Side-chain substitutions in a minibinder against a YwqK family antitoxin

The target is a toxin-antitoxin system YwqK family antitoxin from Flavobacteriaceae, possibly one domain of it: MKEVYIENNLVYKNATDEPFTGITQSKRKNGHLVYEEEYKNGVILSSNLYYNGKEIRVSNKTIYNPNKPLVLSKEIKYQLDGEIFETTTYNDDGIKILIEQFKNRKLTYSCQYLGKKKHGLQLGYGENGEKMTYRCEFINGKKNGTEYCLNDDGTETKKEYRNGKKIK

The starting binder, our first working design: MKQPPTPLFELFLARIAEEDYPAFIRLARDFLDKFSDRFSIEDLNSPEGVAAFVRAVADSLEVTAIES

The predicted pose of the binder on its target:
């Protein structure tokens, strides 16, 4: 018998048919926590996936839009040591708009999207996030404008693109 | 005795029925790492493979609800 059920994208308590507030936990038969969901008034707020192993370590966290049930707002990926290494941001309609990557708590990469396609700026930073080493603009998934790269030897490379094709 | 799939698994089944496989594949990849001995990413290329994966995950996990 299920403790909860879903109807019209909302979660309800089977015993009362009232909206569920609380958490659900999914564990292996040996008791290891694999997955957890958080609810308020039937609306999912977040979920966690966990790394394998004896210790409880979040590998992925998903944050949902509290005003549009089951619409994604953000995804967060963690290293084994608990440091964030990547986030994905979605707009109010659940369309991907940004990916950011981190190393040693510093932004090392970002790329703007519109759904599946790169759209806007792609930026790269040095190992410690101190200096922009890469910049390229995309329109509808294709390079457009100046691609800037700072090489390891300190020289700069610039290439021009239009509609994904190098023009100089 | 309780055998609930989580609401996530019911959402997976609803997404399959709505043919929204790309959104499901992204979420399923995170679960796939937990069950990689039995499934691969290629198994998720069809509604039948997705349903088998969701059922296998649901059968291997025990779910509790903690009201607050």
């Amino acid at each position: 018998m299920k403790e909860v059920y879903i109807e019209n994208n909302l979660v309800y308590k089977n015993a009362t048919d009232e909206p569920f507030t609380g958490i659900t936990q999914s564990k292996r038969k040996n008791g290891h926590l694999v997955y957890e969901e958080e609810y308020k008034n039937g609306v999912i707020l977040s979920s966690n996936l966990y790394y394998n192993g004896k210790e409880i370590r979040v590998s992925n966290k998903t944050i949902y839009n509290p005003n549009k049930p089951l619409v994604l707002s953000k995804e967060i990926k963690y290293q084994l040591d608990g440091e964030i290494f990547e986030t994905t941001t979605y707009n109010d309609d659940g369309i991907k708009i940004l990916i950011e990557q981190f190393k040693n708590r510093k932004l090392t990469y970002s790329c703007q999207y519109l759904g599946k396609k790169k759209h806007g700026l792609q930026l790269g930073y040095g190992e410690n996030g101190e200096k922009m080493t890469y910049r390229c603009e995309f329109i509808n998934g294709k390079k457009n404008g100046t691609e800037y790269c700072l090489n390891d030897d300190g020289t700069e490379t610039k290439k021009e693109y239009r509609n994904g094709k190098k023009i100089k | 005795m309780k055998q609930p799939p989580t609401p996530l698994f019911e959402l997976f089944l609803a997404r399959i029925a709505e043919e929204d496989y790309p959104a499901f594949i992204r979420l399923a990849r995170d679960f796939l790492d937990k069950f990689s001995d039995r499934f691969s990413i290629e198994d998720l290329n069809s509604p039948e493979g997705v349903a088998a994966f969701v059922r296998a995950v649901a059968d291997s996990l025990e779910v509790t609800a903690i009201e607050s």

All structures and binding effects here are computed estimates that only experiments could confirm.

Problem. Does threonine in place of Lys2, with glutamate in place of Pro5, give the binder better predicted affinity than the working design?

Solution. No, predicted affinity is about equal. Both substitutions lie in the binder's opening loop. Thr2 loses the lysine's contact with target Met1, while Glu5, like the proline, only grazes target Lys2. The lost contact seems dispensable, and the working design stands.

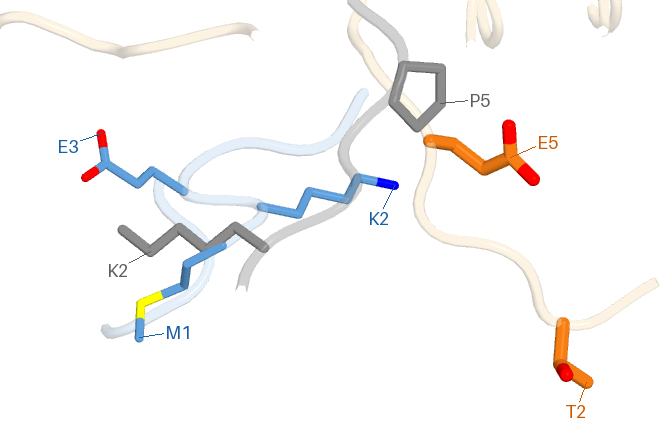
Binder Thr2 and Glu5 near target Met1, Lys2 and Glu3, with old side chains gray, new ones orange and target residues blue. Dashes in these pictures mark polar contacts in a single prediction; some don't hold up in repeat predictions, and the text doesn't count them.

Problem. How does methionine in place of Asp30 compare with the working design?

Solution. It probably matches it. This second-helix residue still rests against target Leu49 and now reaches Asn60, but binder Val63 leaves target Ser26. We keep aspartate.

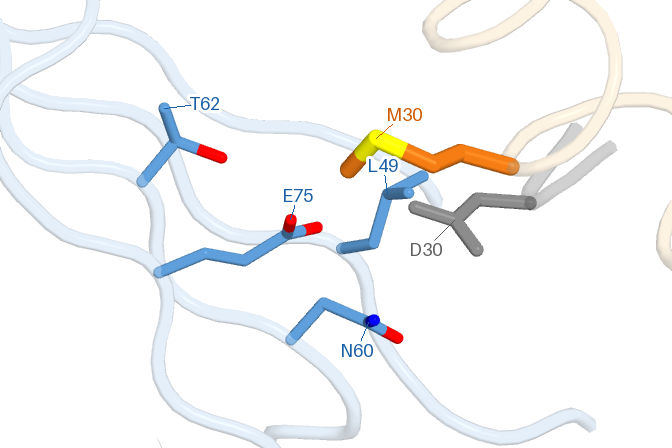
Methionine in place of Asp30, near target Leu49 and Asn60.

Problem. Assume aspartate in place of Glu62 and valine in place of Thr64. Is binding predicted to drop?

Solution. No, it is predicted to stay level. These strand positions keep their backbone hydrogen bonds to target Lys27 and Gln25, which may explain their tolerance. Asp62 adds a salt bridge to target Lys29, while binder Asp30 leaves target Leu49. Neither substitution is kept.

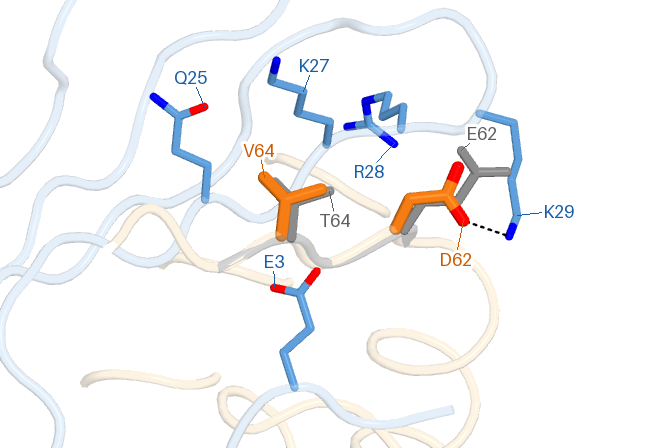
The new binder Asp62 and Val64, near target Gln25, Lys27 and Lys29.

Problem. Does the variant with alanine in place of Pro7 and arginine in place of Leu11 lose predicted affinity?

Solution. No, predicted affinity is preserved. In the first helix, position 7 trades packing against target Val4, Val11 and Tyr39 for a backbone hydrogen bond to Glu37. Position 11 leaves target Leu70 for Tyr64, Leu72 and a salt bridge to Glu75. Gains and losses may cancel, and the working design stays.

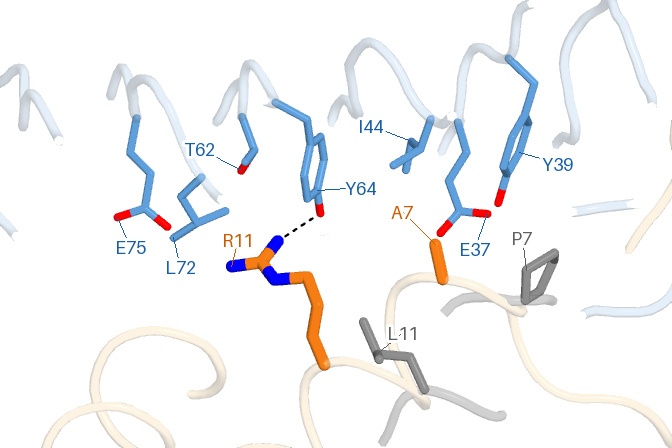
The new binder Ala7 and Arg11, near target Glu37, Tyr64 and Glu75.

Problem. With glutamate in place of Pro4 and serine in place of Asp59, is predicted binding stronger, weaker or unchanged?

Solution. Essentially unchanged, by prediction. Loop position 4 already touches target Lys2, and glutamate adds a salt bridge to it. Position 59, in the fourth helix, only brushes target Lys29 either way. Water may compete with the new charge pair. We keep neither substitution.

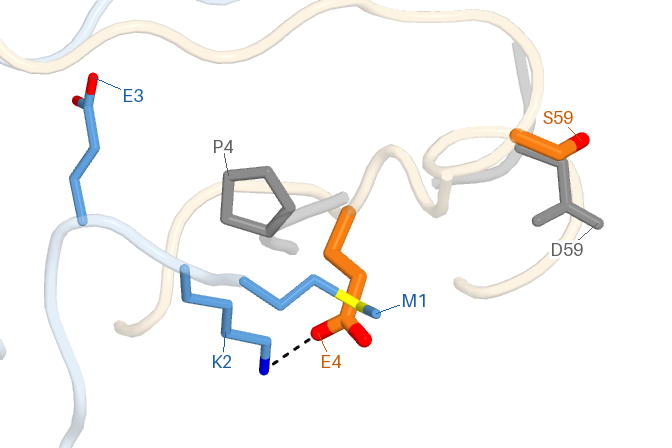
The new binder Glu4 and Ser59, with target Met1, Lys2 and Glu3.

Problem. Would histidine in place of Leu8 improve on the working design?

Solution. Yes, it is a predicted improvement. The first-helix leucine rests on target Tyr35. With histidine the binder shifts, and the ring lies among target Ile6, Glu37, Tyr39, Ile44 and Leu70, hydrogen bonding to Tyr39. A ring with polar atoms plausibly suits this partly greasy, partly polar patch, though the shift alters other contacts too. His8 is carried forward.

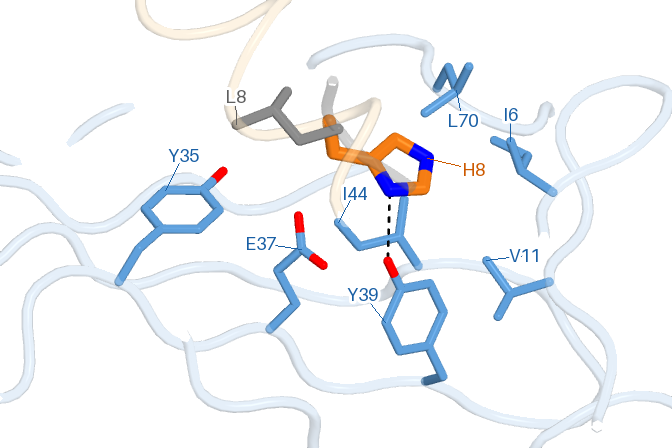
Histidine in place of Leu8, near target Ile6, Tyr35, Tyr39 and Leu70.

Problem. Does alanine in place of Pro7, with phenylalanine in place of Glu67, give better predicted affinity than the working design?

Solution. Yes, far better predicted affinity. Ala7 only skims target Ile6, which the proline packs against. On the binder's strand, Phe67 keeps contact with target Lys13 and Phe20 and adds Glu3, but loses the salt bridge to Lys13. These contacts hardly explain so large a gain, and this variant alone cannot divide the credit. Both substitutions are carried forward.

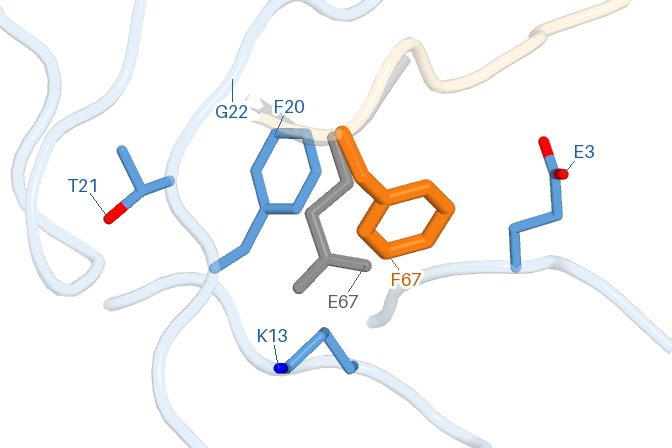
Phenylalanine in place of Glu67, near target Glu3, Lys13 and Phe20.

Problem. How does glutamate back in place of Phe67 compare with the working design?

Solution. It probably performs alike. The salt bridge to target Lys13 returns and the Glu3 contact goes. That points to Ala7 as the source of the preceding gain, perhaps because alanine suits the helix in its shifted position. Context seems to matter, since Ala7 with Leu8 and Arg11 brings no gain. The working design keeps Phe67.

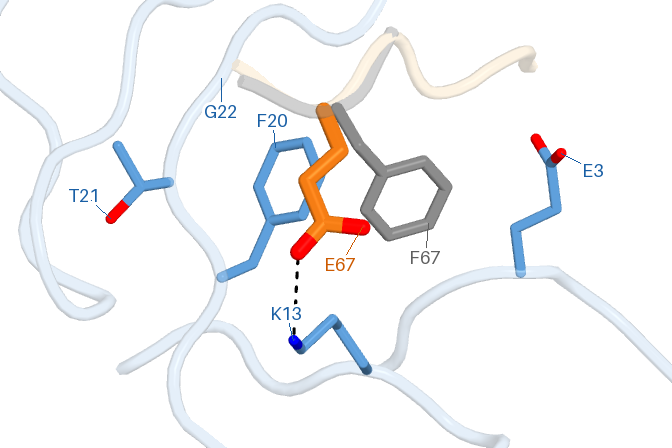
Glutamate in place of Phe67, near target Glu3, Lys13 and Phe20.

Problem. Assume phenylalanine in place of Leu27 and glutamate in place of Phe67. Is binding predicted to drop?

Solution. No, it is predicted to rise. In the second helix, leucine touches target Leu49, whereas phenylalanine spans Val34 and Leu49. Glu67 regains its salt bridge to target Lys13, but is neutral on its own, so Phe27 probably earns the gain by covering more hydrophobic surface. Both enter the working design.

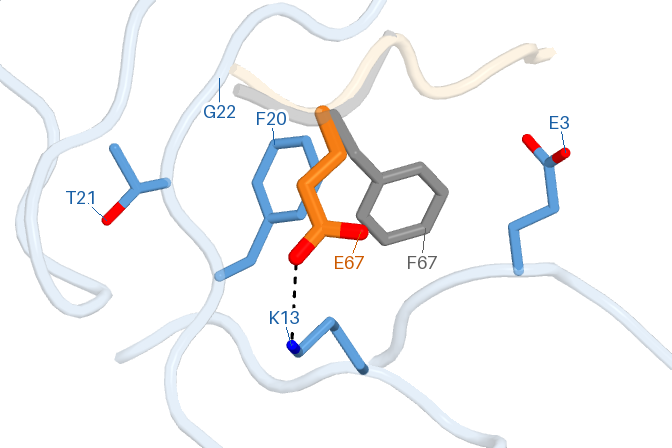
Glutamate in place of Phe67, beside target Lys13 and Phe20.

Problem. Does the variant with tryptophan in place of Phe9 and isoleucine in place of Phe31 lose predicted affinity?

Solution. Yes, the predicted loss is large. In the first helix, Trp9 keeps the contact with target Tyr35 and adds none. In the second, Ile31 scarcely reaches target Arg28, where phenylalanine packs. Binder Phe27 and Leu61 also lose target Val34 and Lys27, respectively. Extra bulk at 9 or the missing ring at 31 could be responsible. Both phenylalanines stay.

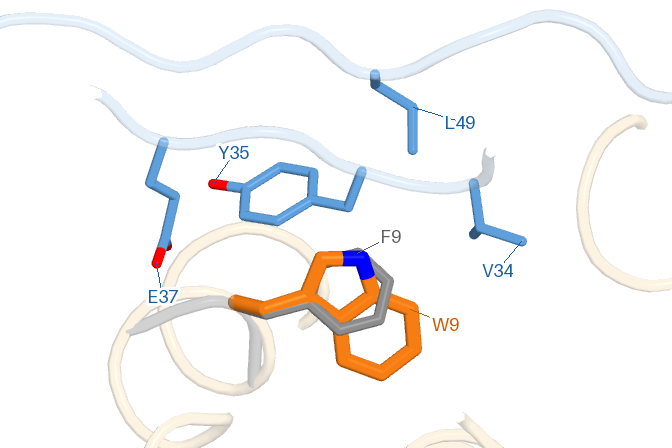
Tryptophan in place of Phe9, near target Val34 and Tyr35.

Problem. Where does asparagine in place of Ala65 belong: stronger predicted binding, weaker, or no change?

Solution. No real change is predicted. This strand residue keeps target Phe20 and exchanges Glu3 for Val4 and a hydrogen bond to Thr24. The trade looks even, and alanine stays.

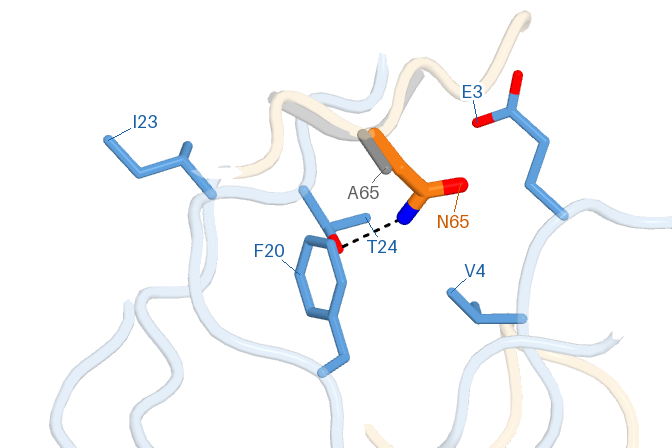
Asparagine in place of Ala65, near target Val4, Phe20 and Thr24.

Problem. Would phenylalanine in place of His8, with glutamate in place of Ser60, improve on the working design?

Solution. No, it is a predicted setback. Phe8 keeps the histidine's neighbors and adds target Asn9 and Ile44, but loses the hydrogen bond to Tyr39. In the fourth helix, Glu60 forms a salt bridge with target Lys29, which serine hardly meets, while binder Leu61 loses target Lys27. Either substitution could carry the cost, and neither is kept.

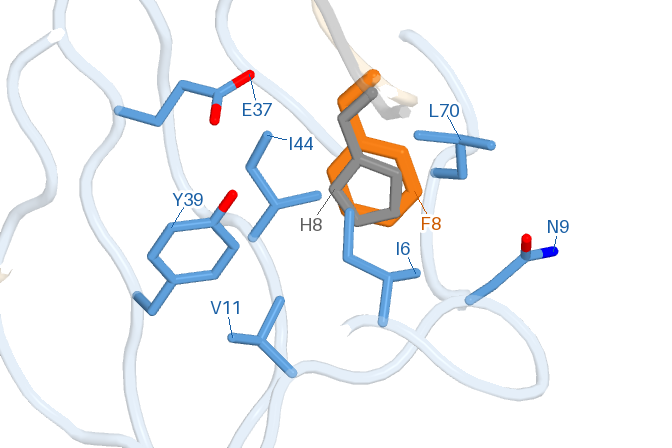
Phenylalanine in place of His8, near target Asn9, Tyr39 and Ile44.

Problem. Does leucine in place of Asp20, with tyrosine in place of Ile66, give better predicted affinity?

Solution. No, predicted affinity is far poorer. Loop residue Leu20 touches target Lys77 but cannot make the aspartate's salt bridge. On the strand, Tyr66 keeps its backbone bond to target Ile23 and adds packing against Ile23 and Gln25. Binder Phe12 and Asp30 lose target Asn60 and Asn52, respectively. The broken charge pair is a plausible cause, but so is the bulky tyrosine. The working design stands.

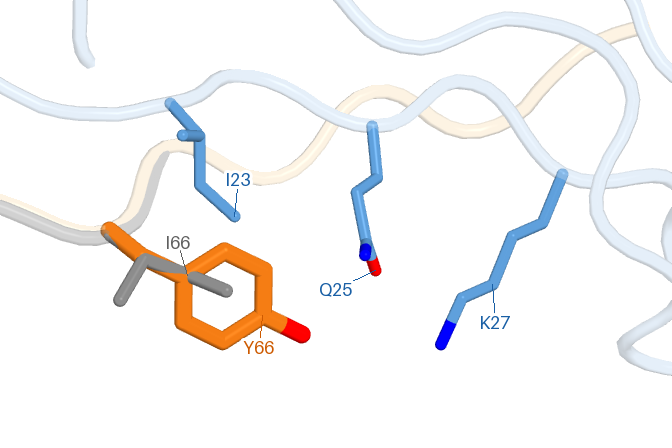
Tyrosine in place of Ile66, near target Ile23 and Gln25.

Problem. How does serine in place of Glu18, with methionine in place of Glu62, affect the binder?

Solution. It probably matches the working design, which stays. Position 18, in the first helix, has no lasting target contact either way. Met62 loses packing against target Lys29 but keeps the backbone bond to Lys27, again suggesting that this side chain matters little.

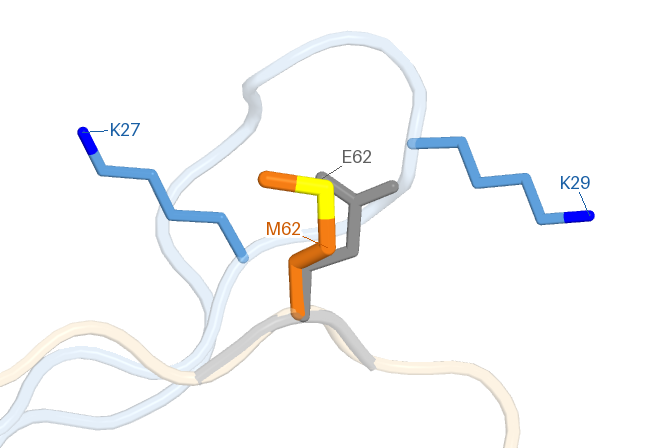
Methionine in place of Glu62, near target Lys27 and Lys29.

Problem. Assume serine in place of Pro4 and phenylalanine in place of His8. Is binding predicted to drop?

Solution. No, it is predicted to hold level. Position 4 remains at the fringe, by target Ile6. Phe8 again trades the hydrogen bond to target Tyr39 for wider packing, so that bond appears replaceable. Suspicion for the earlier setback moves toward Glu60, although no variant tests it alone. Neither substitution is kept.

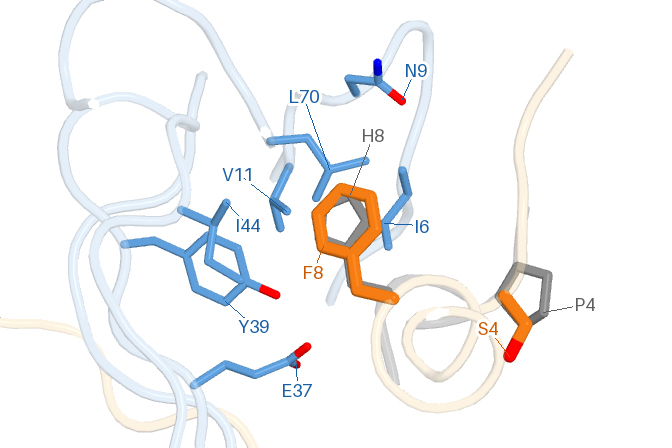
The new binder Ser4 and Phe8, with target Ile6, Tyr39 and Leu70.

Problem. Does the variant with histidine in place of Met1 and leucine in place of Gln3 lose predicted affinity?

Solution. No, predicted affinity holds. In the opening loop, His1 loses a backbone hydrogen bond to target Glu7, while Leu3 keeps the glutamine's backbone bond and packing with target Ile6. The chain's tip seems forgiving, and the working design is unchanged.

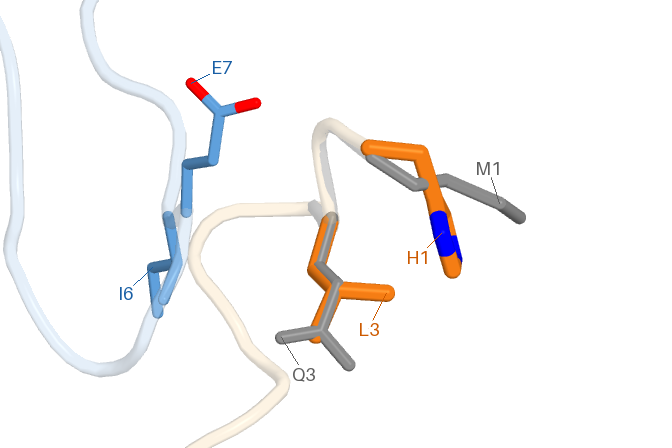
The new binder His1 and Leu3, near target Ile6 and Glu7.

The best design overall has alanine in place of Pro7, histidine in place of Leu8 and phenylalanine in place of Leu27. Its interface is modelled with confidence, and it is predicted to bind far better than the start.

Its sequence: MKQPPTAHFELFLARIAEEDYPAFIRFARDFLDKFSDRFSIEDLNSPEGVAAFVRAVADSLEVTAIES

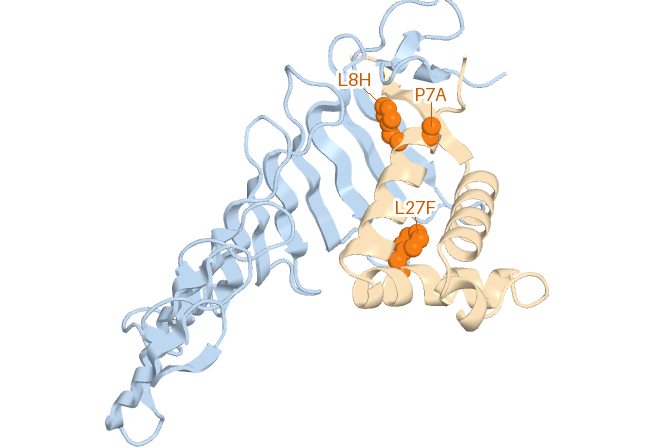
The final complex, with the target pale blue, the binder pale orange and side chains that differ from the start as orange spheres.

What, then, does this target want? The predictions favor a ring at binder position 8, against target Ile6, Tyr39 and Leu70: histidine serves, and phenylalanine may too. Beside His8 they favor alanine over proline at 7, and at 27 an aromatic side chain covering target Val34 and Leu49. The binder's closing strand and tail pair through their backbone with target Thr21, Ile23, Gln25 and Lys27, and tolerate the substitutions tried at 62, 64, 65 and 67.

The predictions also favor keeping binder Phe9 against target Tyr35, Phe31 against target Arg28, Asp20 opposite target Lys77, and the binder's Ser60 and Ile66, though that evidence comes only from paired substitutions. The binder combinations to avoid are Trp9 with Ile31, Leu20 with Tyr66, and Phe8 with Glu60. An extra salt bridge is not, by itself, a reason to expect tighter binding.